The target was restriction endonuclease subunit S from Corynebacterium.

Target sequence: MPVVDSSIWQEFVIGDLFEVKTSRTYAVRELEEITVGDEETINYVVRTKFNNGIKYRVHNTNELVVCPAGTISFGAENSVFFYQDEDYVVGRDVAYVDTQHLSRKVCLFLTAVLNTLTNRYSYD

Starting minibinder sequence: GKYYLEIDPENQKLILYAENPNVEKLFKELFEALEKLDEEGKLTLEKGQEVIDEYFKKIEEAEEASQ

This is the structural model for those sequences.
């Protein structure tokens, strides 16, 4: 790999537009399974690239620390971005972009842009 | 690469590294264009995709011009 002189790169922090936040993370064993007729459920978002990041729903207790609806979840190392329409709890290494001030439509296009940026880097 | 997105959740940042300062400007303009269309009630799937494609083309052209 050739040595790259990083002093010629200009750094632009997109974070001036969007704040990245973390939350308490949960392993599967810390969460309660849903039961038949359970109306208190919440999405469990993990690092998967499938199903909008959702592994499955779990029983929602009032002790869970939730990530707010209207944000964009992503895995810290594998940068697949998903817009979350509902409150959710997160697994290891999942964070979110705080986009609660933006409309759903704008957030969906932003999510597509973020995923496009990640894909271009992976191939270049 | 000419630009890439770094994710640093420990410092609460998404960082764009680019050799061309116009790349940041183009991304900001893209987001502003999407927000404006949405405010005007004109942000459809087709229109949003057109705007995204247009700006990525401009970004690629800006990168080529800086080489």
């Amino acid at each position: 790999m050739p040595v790259v002189d990083s002093s010629i790169w200009q750094e632009f922090v997109i974070g001036d537009l969007f704040e990245v936040k973390t939350s308490r993370t949960y392993a599967v064993r810390e969460l309660e399974e849903i039961t038949v007729g359970d109306e208190e459920t919440i999405n469990y978002v993990v690092r998967t690239k499938f199903n909008n990041g959702i592994k499955y729903r779990v029983h929602n207790t009032n002790e869970l620390v939730v990530c707010p609806a209207g944000t964009i979840s992503f895995g810290a190392e594998n940068s697949v971005f998903f817009y979350q329409d509902e409150d959710y709890v997160v697994g290891r290494d999942v964070a979110y972009v705080d986009t609660q001030h933006l409309s759903r439509k704008v957030c969906l296009f932003l999510t597509a842009v973020l995923n496009t940026l990640t894909n271009r880097y992976s191939y270049d | 690469g000419k630009y890439y997105l770094e994710i640093d959740p420990e410092n609460q940042k998404l960082i764009l590294y680019a050799e061309n300062p116009n790349v940041e400007k183009l991304f900001k303009e893209l987001f502003e264009a999407l927000e404006k269309l949405d405010e005007e009630g004109k942000l459809t799937l087709e229109k949003g995709q057109e705007v995204i494609d247009e700006y990525f083309k401009k970004i690629e052209e800006a990168e080529e011009a800086s080489q």

All structures and binding effects described here, however plausible, were predicted by computation rather than measured.

## Candidate 1: D38T

With D38T, the design was expected to be a weaker binder than the starting sequence, which remained the template. Asp38, in the binder's first helix, had hydrogen-bonded to target Ser103 and rested against Val106. The mutant could not be placed reliably, but threonine may lack the reach or charge to keep that bond.

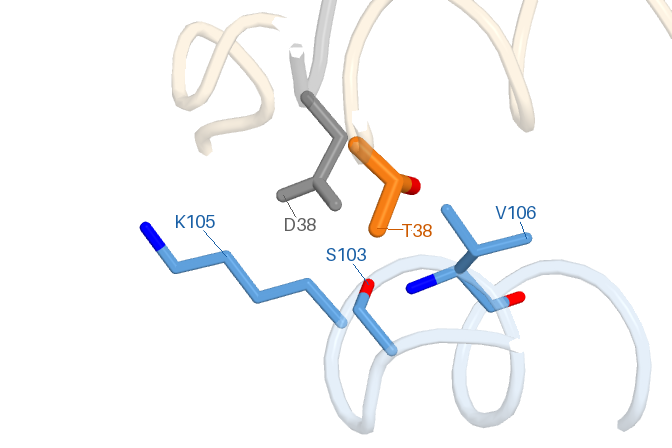
D38T overlaid on the template's pose, with the old side chain gray, the new one orange, and target Ser103, Lys105 and Val106 blue. Each close-up shows one of several predicted models, with close polar atoms joined by dashes; the discussion ignores those that don't recur across predictions.

## Candidate 2: K2R

K2R was expected to make a stronger binder and became part of the template. Lys2, in the binder's N-terminal loop, had only grazed target Asp124. Arg2 lay near the similarly charged target Arg120, and binder Lys13 lost its contact with target Val13. Neither change explained the gain.

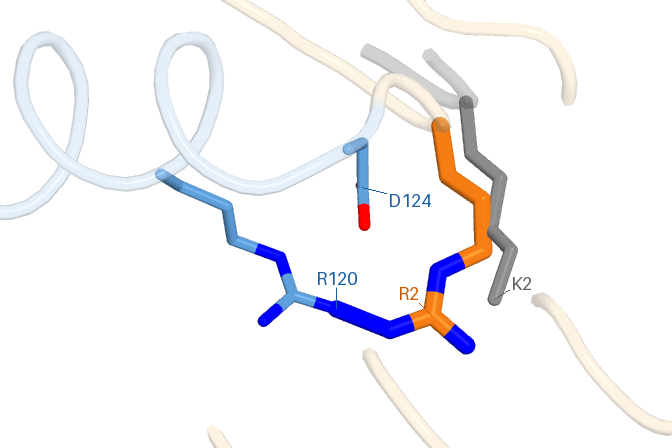
K2R beside target Arg120 and Asp124.

## Candidate 3: Y4W

The Y4W candidate was predicted to be a far weaker binder. Tyr4, on the binder's first strand, had nestled against target Trp9 and Tyr121. No dependable pose emerged with tryptophan. Its larger ring system may fit poorly against these aromatic neighbors, or the tyrosine hydroxyl may matter.

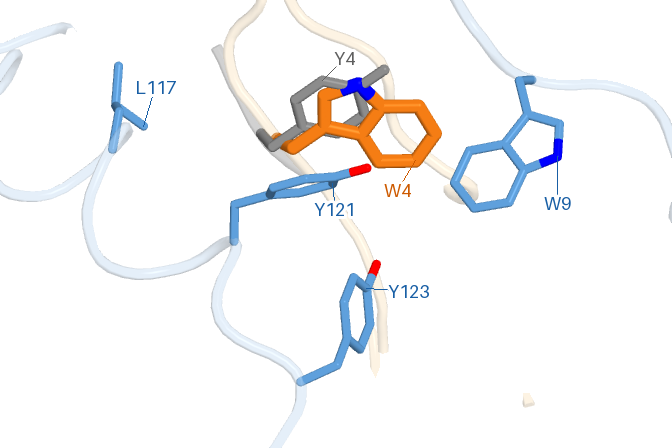
Y4W with target Trp9, Leu117, Tyr121 and Tyr123.

## Candidate 4: Y4E, E35Q, L43V

Together, Y4E, E35Q and L43V gave what was expected to be a weaker binder, with an uncertain pose. Glutamate put a charge where binder Tyr4 had met target Trp9 and Tyr121. Valine shortened the binder's loop residue Leu43, which had contacted target Lys105, Val106 and Phe109, while Glu35 in the first helix had only skimmed target Leu102 and Val106. Lost nonpolar contact was a plausible cause, though no single mutation could be blamed.

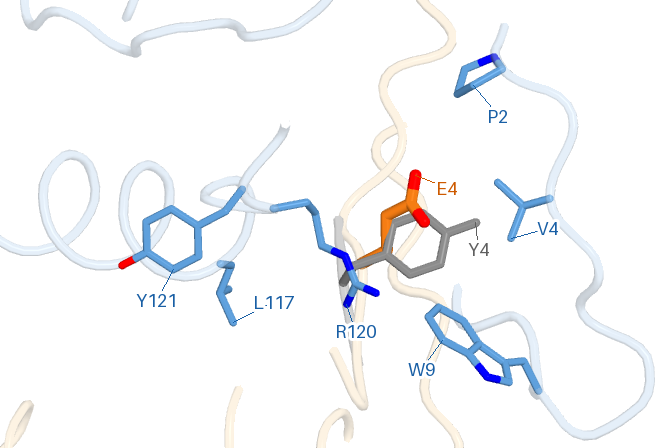
Y4E among target residues including Trp9, Leu117, Arg120 and Tyr121.

## Candidate 5: L34N

A far weaker binder was expected from L34N. Leu34, in the binder's first helix, had leaned on target Phe109. The new contacts could not be established, but asparagine is smaller and needs hydrogen-bond partners, so it probably suited this nonpolar face of the target helix poorly.

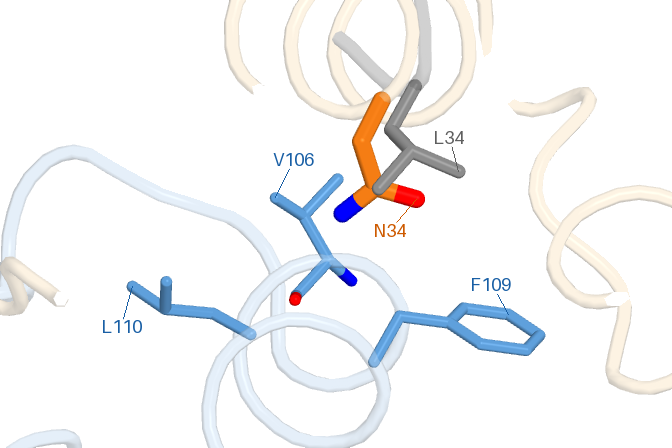
L34N overlaid on the template's pose, near target Val106, Phe109 and Leu110.

## Candidate 6: L5R

L5R left the design a much weaker binder in the prediction. From the binder's first strand, Leu5 had reached target Phe81 and Leu117. Although the mutant had no trustworthy pose, the cost of burying a long, charged side chain in that hydrophobic patch offered a likely explanation.

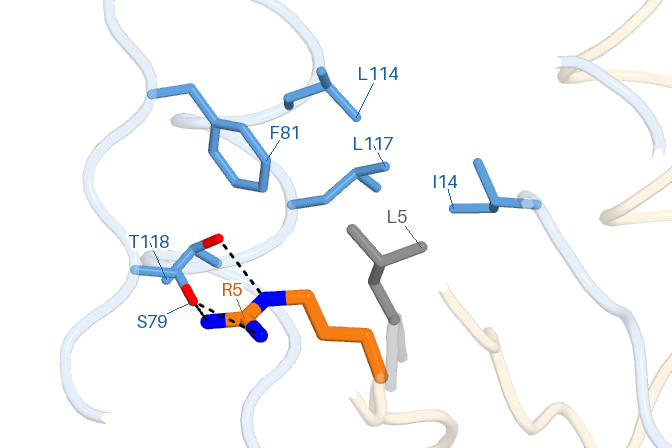
L5R with target residues including Ile14, Phe81, Leu114 and Leu117.

## Candidate 7: L30F, L34V, I52L

The combination of L30F, L34V and I52L was expected to be a far weaker binder. Binder Leu30 and Leu34 in the first helix and Ile52 in the second had jointly covered target Phe109 and Val113. The replacements could not be located with confidence. All were still hydrophobic, which suggested that size and shape mattered too, either against the target or between the binder's own helices.

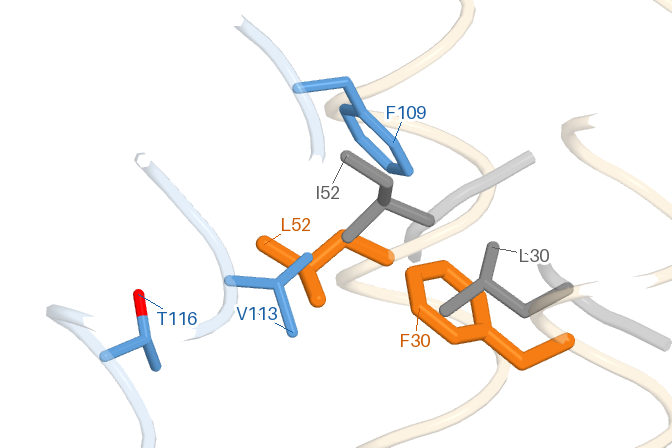
I52L and L30F with target Phe109, Val113 and Thr116.

## Candidate 8: R2H, L14I

Pairing R2H with L14I was predicted to yield a weaker binder. Binder His2 hydrogen-bonded to target Asp124, replacing the like-charge approach to Arg120. On the binder's second strand, the new isoleucine bonded through its backbone to target Ile14 and Gly15 and still touched Val20, but lacked leucine's contact with Phe81. Binder Leu5 also lost target Phe81, and binder Pro9 lost target Ala76. These nonpolar losses may have outweighed the added hydrogen bonding.

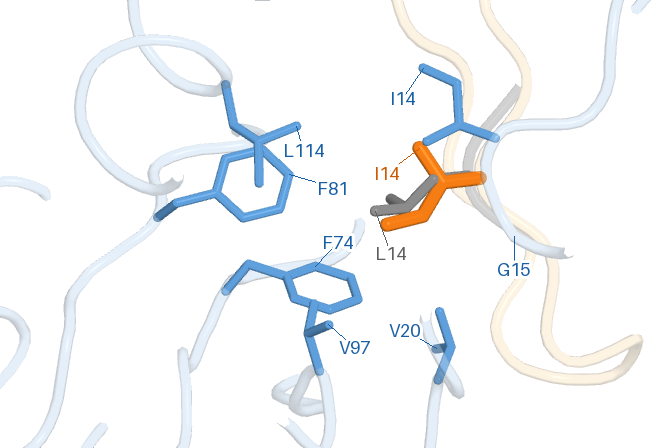
L14I with target residues including Ile14, Gly15, Val20 and Phe81.

## Candidate 9: R2Q, L5R, Q12V

Carrying R2Q, L5R and Q12V, this candidate was expected to be a far weaker binder, and its placement was unresolved. In the template, Arg2 had sat near target Arg120, Leu5 against target Phe81 and Leu117, and second-strand Gln12 against target Val20. L5R had been very damaging alone and could account for the result, leaving the other mutations' effects unknown.

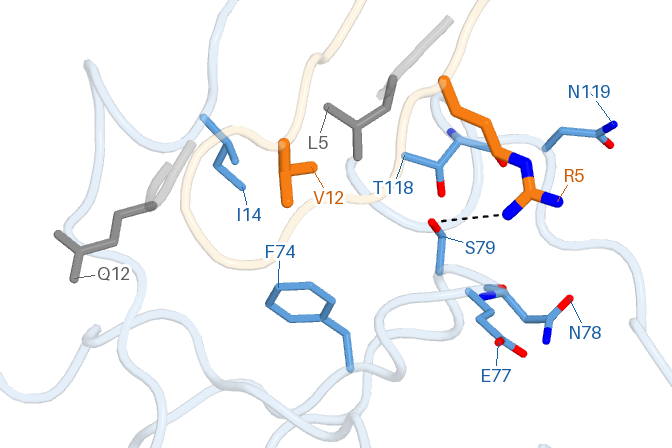
L5R and Q12V with target residues including Ile14, Phe74, Ser79 and Thr118.

## Candidate 10: E35D

E35D was expected to produce a weaker binder. Binder Glu35 had brushed target Leu102 and Val106, whereas the shorter aspartate brushed only Val106. Elsewhere, binder Pro21 and Phe56 lost target Gln10 and Val113, respectively, while binder Arg2, Tyr4 and Lys13 gained target Trp9, Pro2 and Val13. This mixed picture gave no clear cause, although aspartate's lower helix propensity may have contributed.

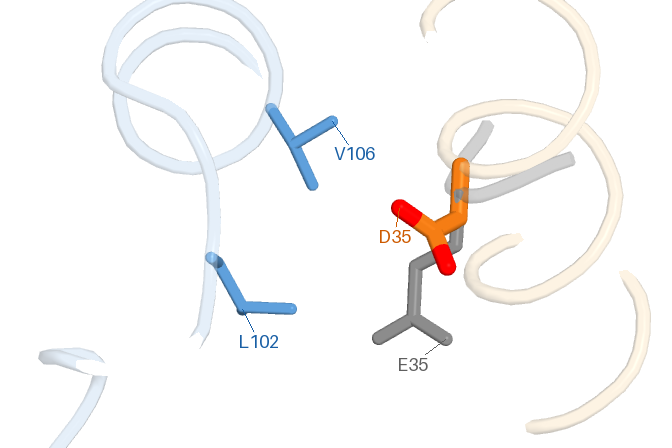
E35D beside target Leu102 and Val106.

## Candidate 11: L14A, E19A, L45F

With L14A, E19A and L45F, the design was expected to bind about as well as the template, which was kept. Binder Ala14 retained the backbone bond to target Ile14 and touched Ile14 and Phe74 instead of Val20 and Phe81. Ala19, in a binder loop, gave up glutamate's hydrogen bond to target Trp9, and Phe45 in the second helix met target Phe109 more faintly than leucine had.

Binder Tyr3 traded target Arg120 for Thr118, and Tyr4 lost target Tyr121, while binder Leu5 and Val23 gained target Phe74 and Phe12, respectively. Gains and losses may have balanced.

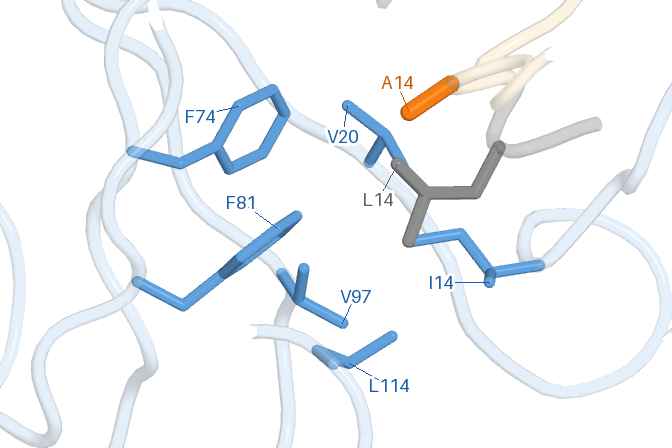
L14A with target residues including Ile14, Val20, Phe74 and Phe81.

## Candidate 12: R2K, Q12G, G48A

R2K, Q12G and G48A were predicted to make a far weaker binder, for which no reliable pose was found. R2K reversed the earlier favorable mutation, and Q12G removed a side chain that had contacted target Val20. G48A added a methyl group where the binder's second helix passed close to target Phe109. A loosened strand or a crowded helix was conceivable, but the effects could not be separated.

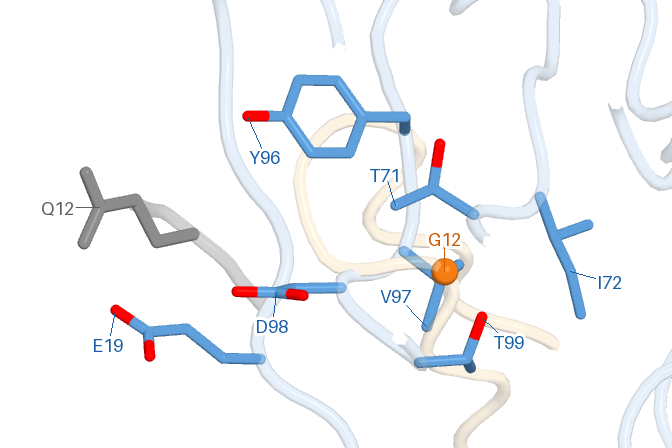
Q12G overlaid on the template's pose, with target residues including Glu19, Ile72 and Val97.

## Candidate 13: L14K, E24L, D38H

The prediction for L14K, E24L and D38H was a much weaker binder. Lysine introduced a charge where binder Leu14 had met nonpolar target Val20 and Phe81. In the first helix, Glu24 had lain against target Phe12, and Asp38 had bonded to target Ser103. With the mutant's pose in doubt, charge burial and a lost hydrogen bond were only possible explanations.

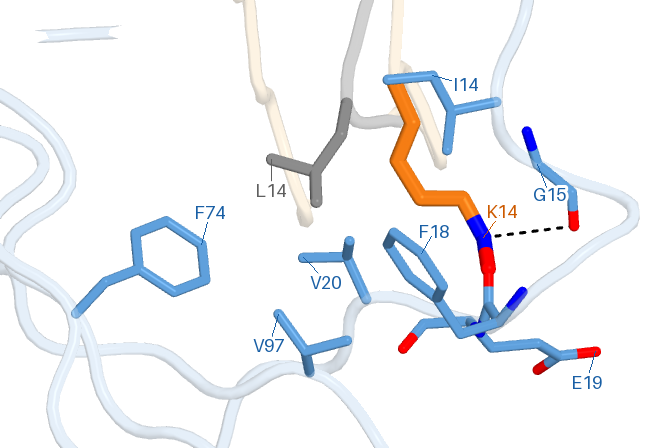
L14K with target residues including Ile14, Phe18, Val20 and Phe74.

## Candidate 14: P9L, L34F, E35R

The candidate with P9L, L34F and E35R was expected to be a stronger binder and became the template. In the loop between the binder's strands, Pro9 had touched only target Ala76, whereas Leu9 also reached Phe74 and Ala95. Binder Phe34 extended leucine's contact with target Phe109 to Val106 and Val113, and Arg35 settled against target Leu102, which glutamate had merely grazed.

Binder Lys28 and Phe31 gained target Phe12 and Ile14, respectively, although binder Ile52 and Phe56 lost target Phe109 and Val113. Broader hydrophobic coverage probably helped, but the credit belonged to the mutations as a group.

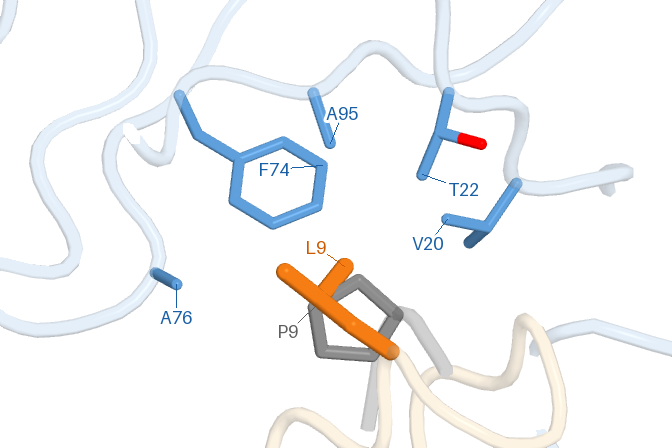
P9L with target Val20, Thr22, Phe74, Ala76 and Ala95.

## Candidate 15: G1S, E24K

Adding G1S and E24K was expected to give a stronger binder, and both were carried forward. The binder's Gly1 had made no steady contact, while Ser1 lightly touched target Arg120, Tyr123 and Asp124. Binder Lys24 kept glutamate's contact with target Phe12 and added Gln10 and Glu11. Binder Leu16, Phe34 and Ile52 also gained target Leu117, Leu110 and Phe109, respectively. A positive charge near target Glu11 may have been favorable, though neither mutation was tried alone.

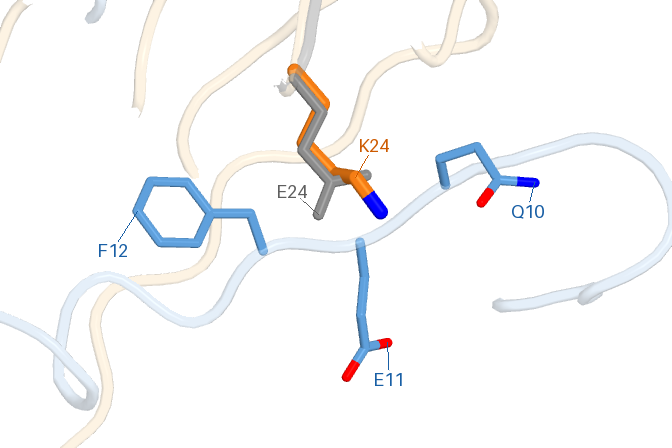
E24K beside target Gln10, Glu11 and Phe12.

## Candidate 16: K13Q

A stronger binder was expected with K13Q, which entered the template. Lys13, on the binder's second strand, had rested on target Val13, while glutamine only skimmed Val13 and Val20. That local change did not explain the improvement. The benefit may have been indirect, since binder Phe27 gained target Phe12 and binder Phe31 gained target Leu117.

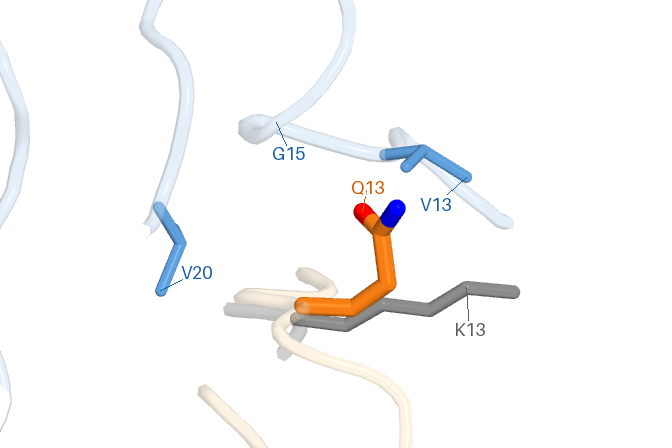
K13Q with target Val13, Gly15 and Val20.

## Candidate 17: L45F

L45F alone left the expected binding essentially unchanged and was not retained. Binder Leu45 had contacted target Phe109, and phenylalanine reached Lys105 and Leu108 as well. Binder Ile7 also gained target Phe81. This second-helix position appeared to accept either hydrophobic residue, with no evident reward for the extra contact.

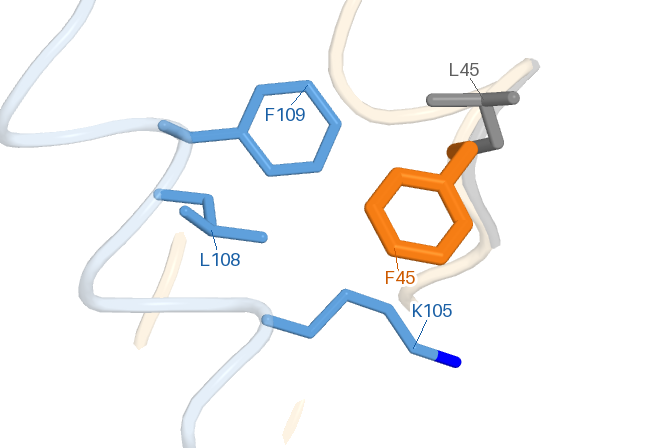
L45F beside target Lys105, Leu108 and Phe109.

## Candidate 18: F27V, L43I, G48S

Combining F27V, L43I and G48S was expected to make a far weaker binder, whose position on the target was uncertain. Valine removed the first-helix ring that had contacted target Phe12 and Leu117. Isoleucine altered the branching of binder Leu43, which had made a backbone hydrogen bond to target Lys105 and lain against Val106 and Phe109. Serine added polar bulk near target Phe109. Any of these could have disturbed the fit.

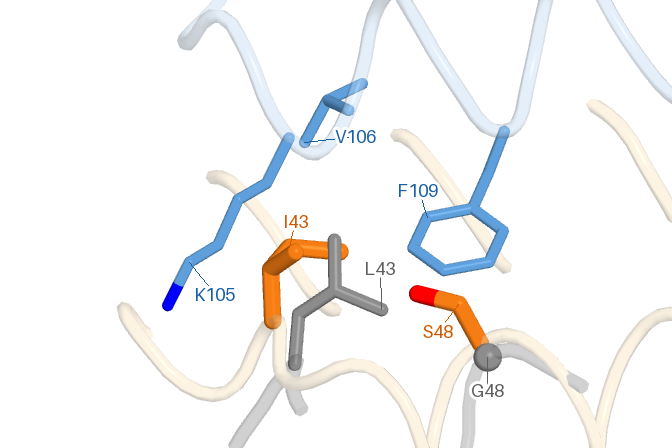
L43I and G48S with target Lys105, Val106 and Phe109.

## What the predictions favored

Candidate 16 was the best design overall and was expected to be a far stronger binder than the start, with a confidently modelled interface. It carried G1S, K2R, P9L, K13Q, E24K, L34F and E35R.

Final sequence: SRYYLEIDLENQQLILYAENPNVKKLFKELFEAFRKLDEEGKLTLEKGQEVIDEYFKKIEEAEEASQ

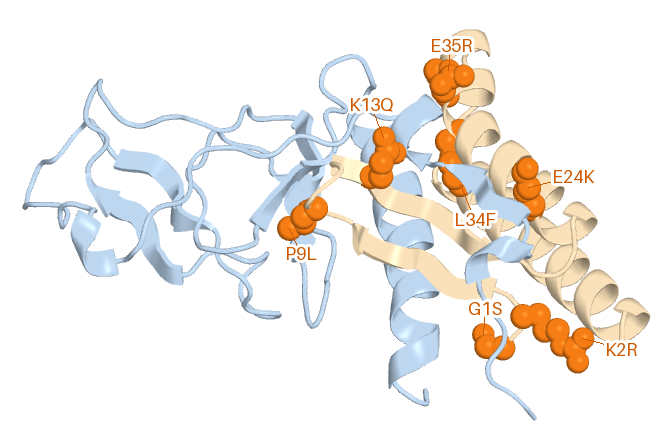
The whole final complex, with the target pale blue, the binder pale orange and side chains that differ from the start as orange spheres.

The predictions favored strand pairing supported by closely fitted hydrophobic side chains. Binder Leu14, Leu16 and Ala18 made backbone hydrogen bonds to target Ile14, Phe12 and Gln10. Beside them, the preferred binder residues were tyrosine at 4 against target Trp9 and Tyr121, and leucine at 5 against target Phe81 and Leu117. Binder Phe27, Leu30, Phe31 and Phe34 covered the target's nonpolar helical face from Val106 to Leu117, flanked by binder Leu43, Leu45 and Ile52. At the edge, aspartate at 38 supplied a hydrogen bond to target Ser103.

Larger hydrophobic residues at binder positions 9 and 34, positive side chains at 24 and 35, and serine at 1 were favored within combinations. Arg2 and Gln13 each helped alone, for unclear reasons.

Single mutations argued against a charge at binder position 5, a small polar residue at 34, tryptophan at 4, aspartate at 35 and threonine at 38. Less directly, combinations cautioned against glycine at 12, lysine at 14, anything larger than glycine at 48, and beta-branched replacements at 14, 27, 34 or 43, even hydrophobic ones.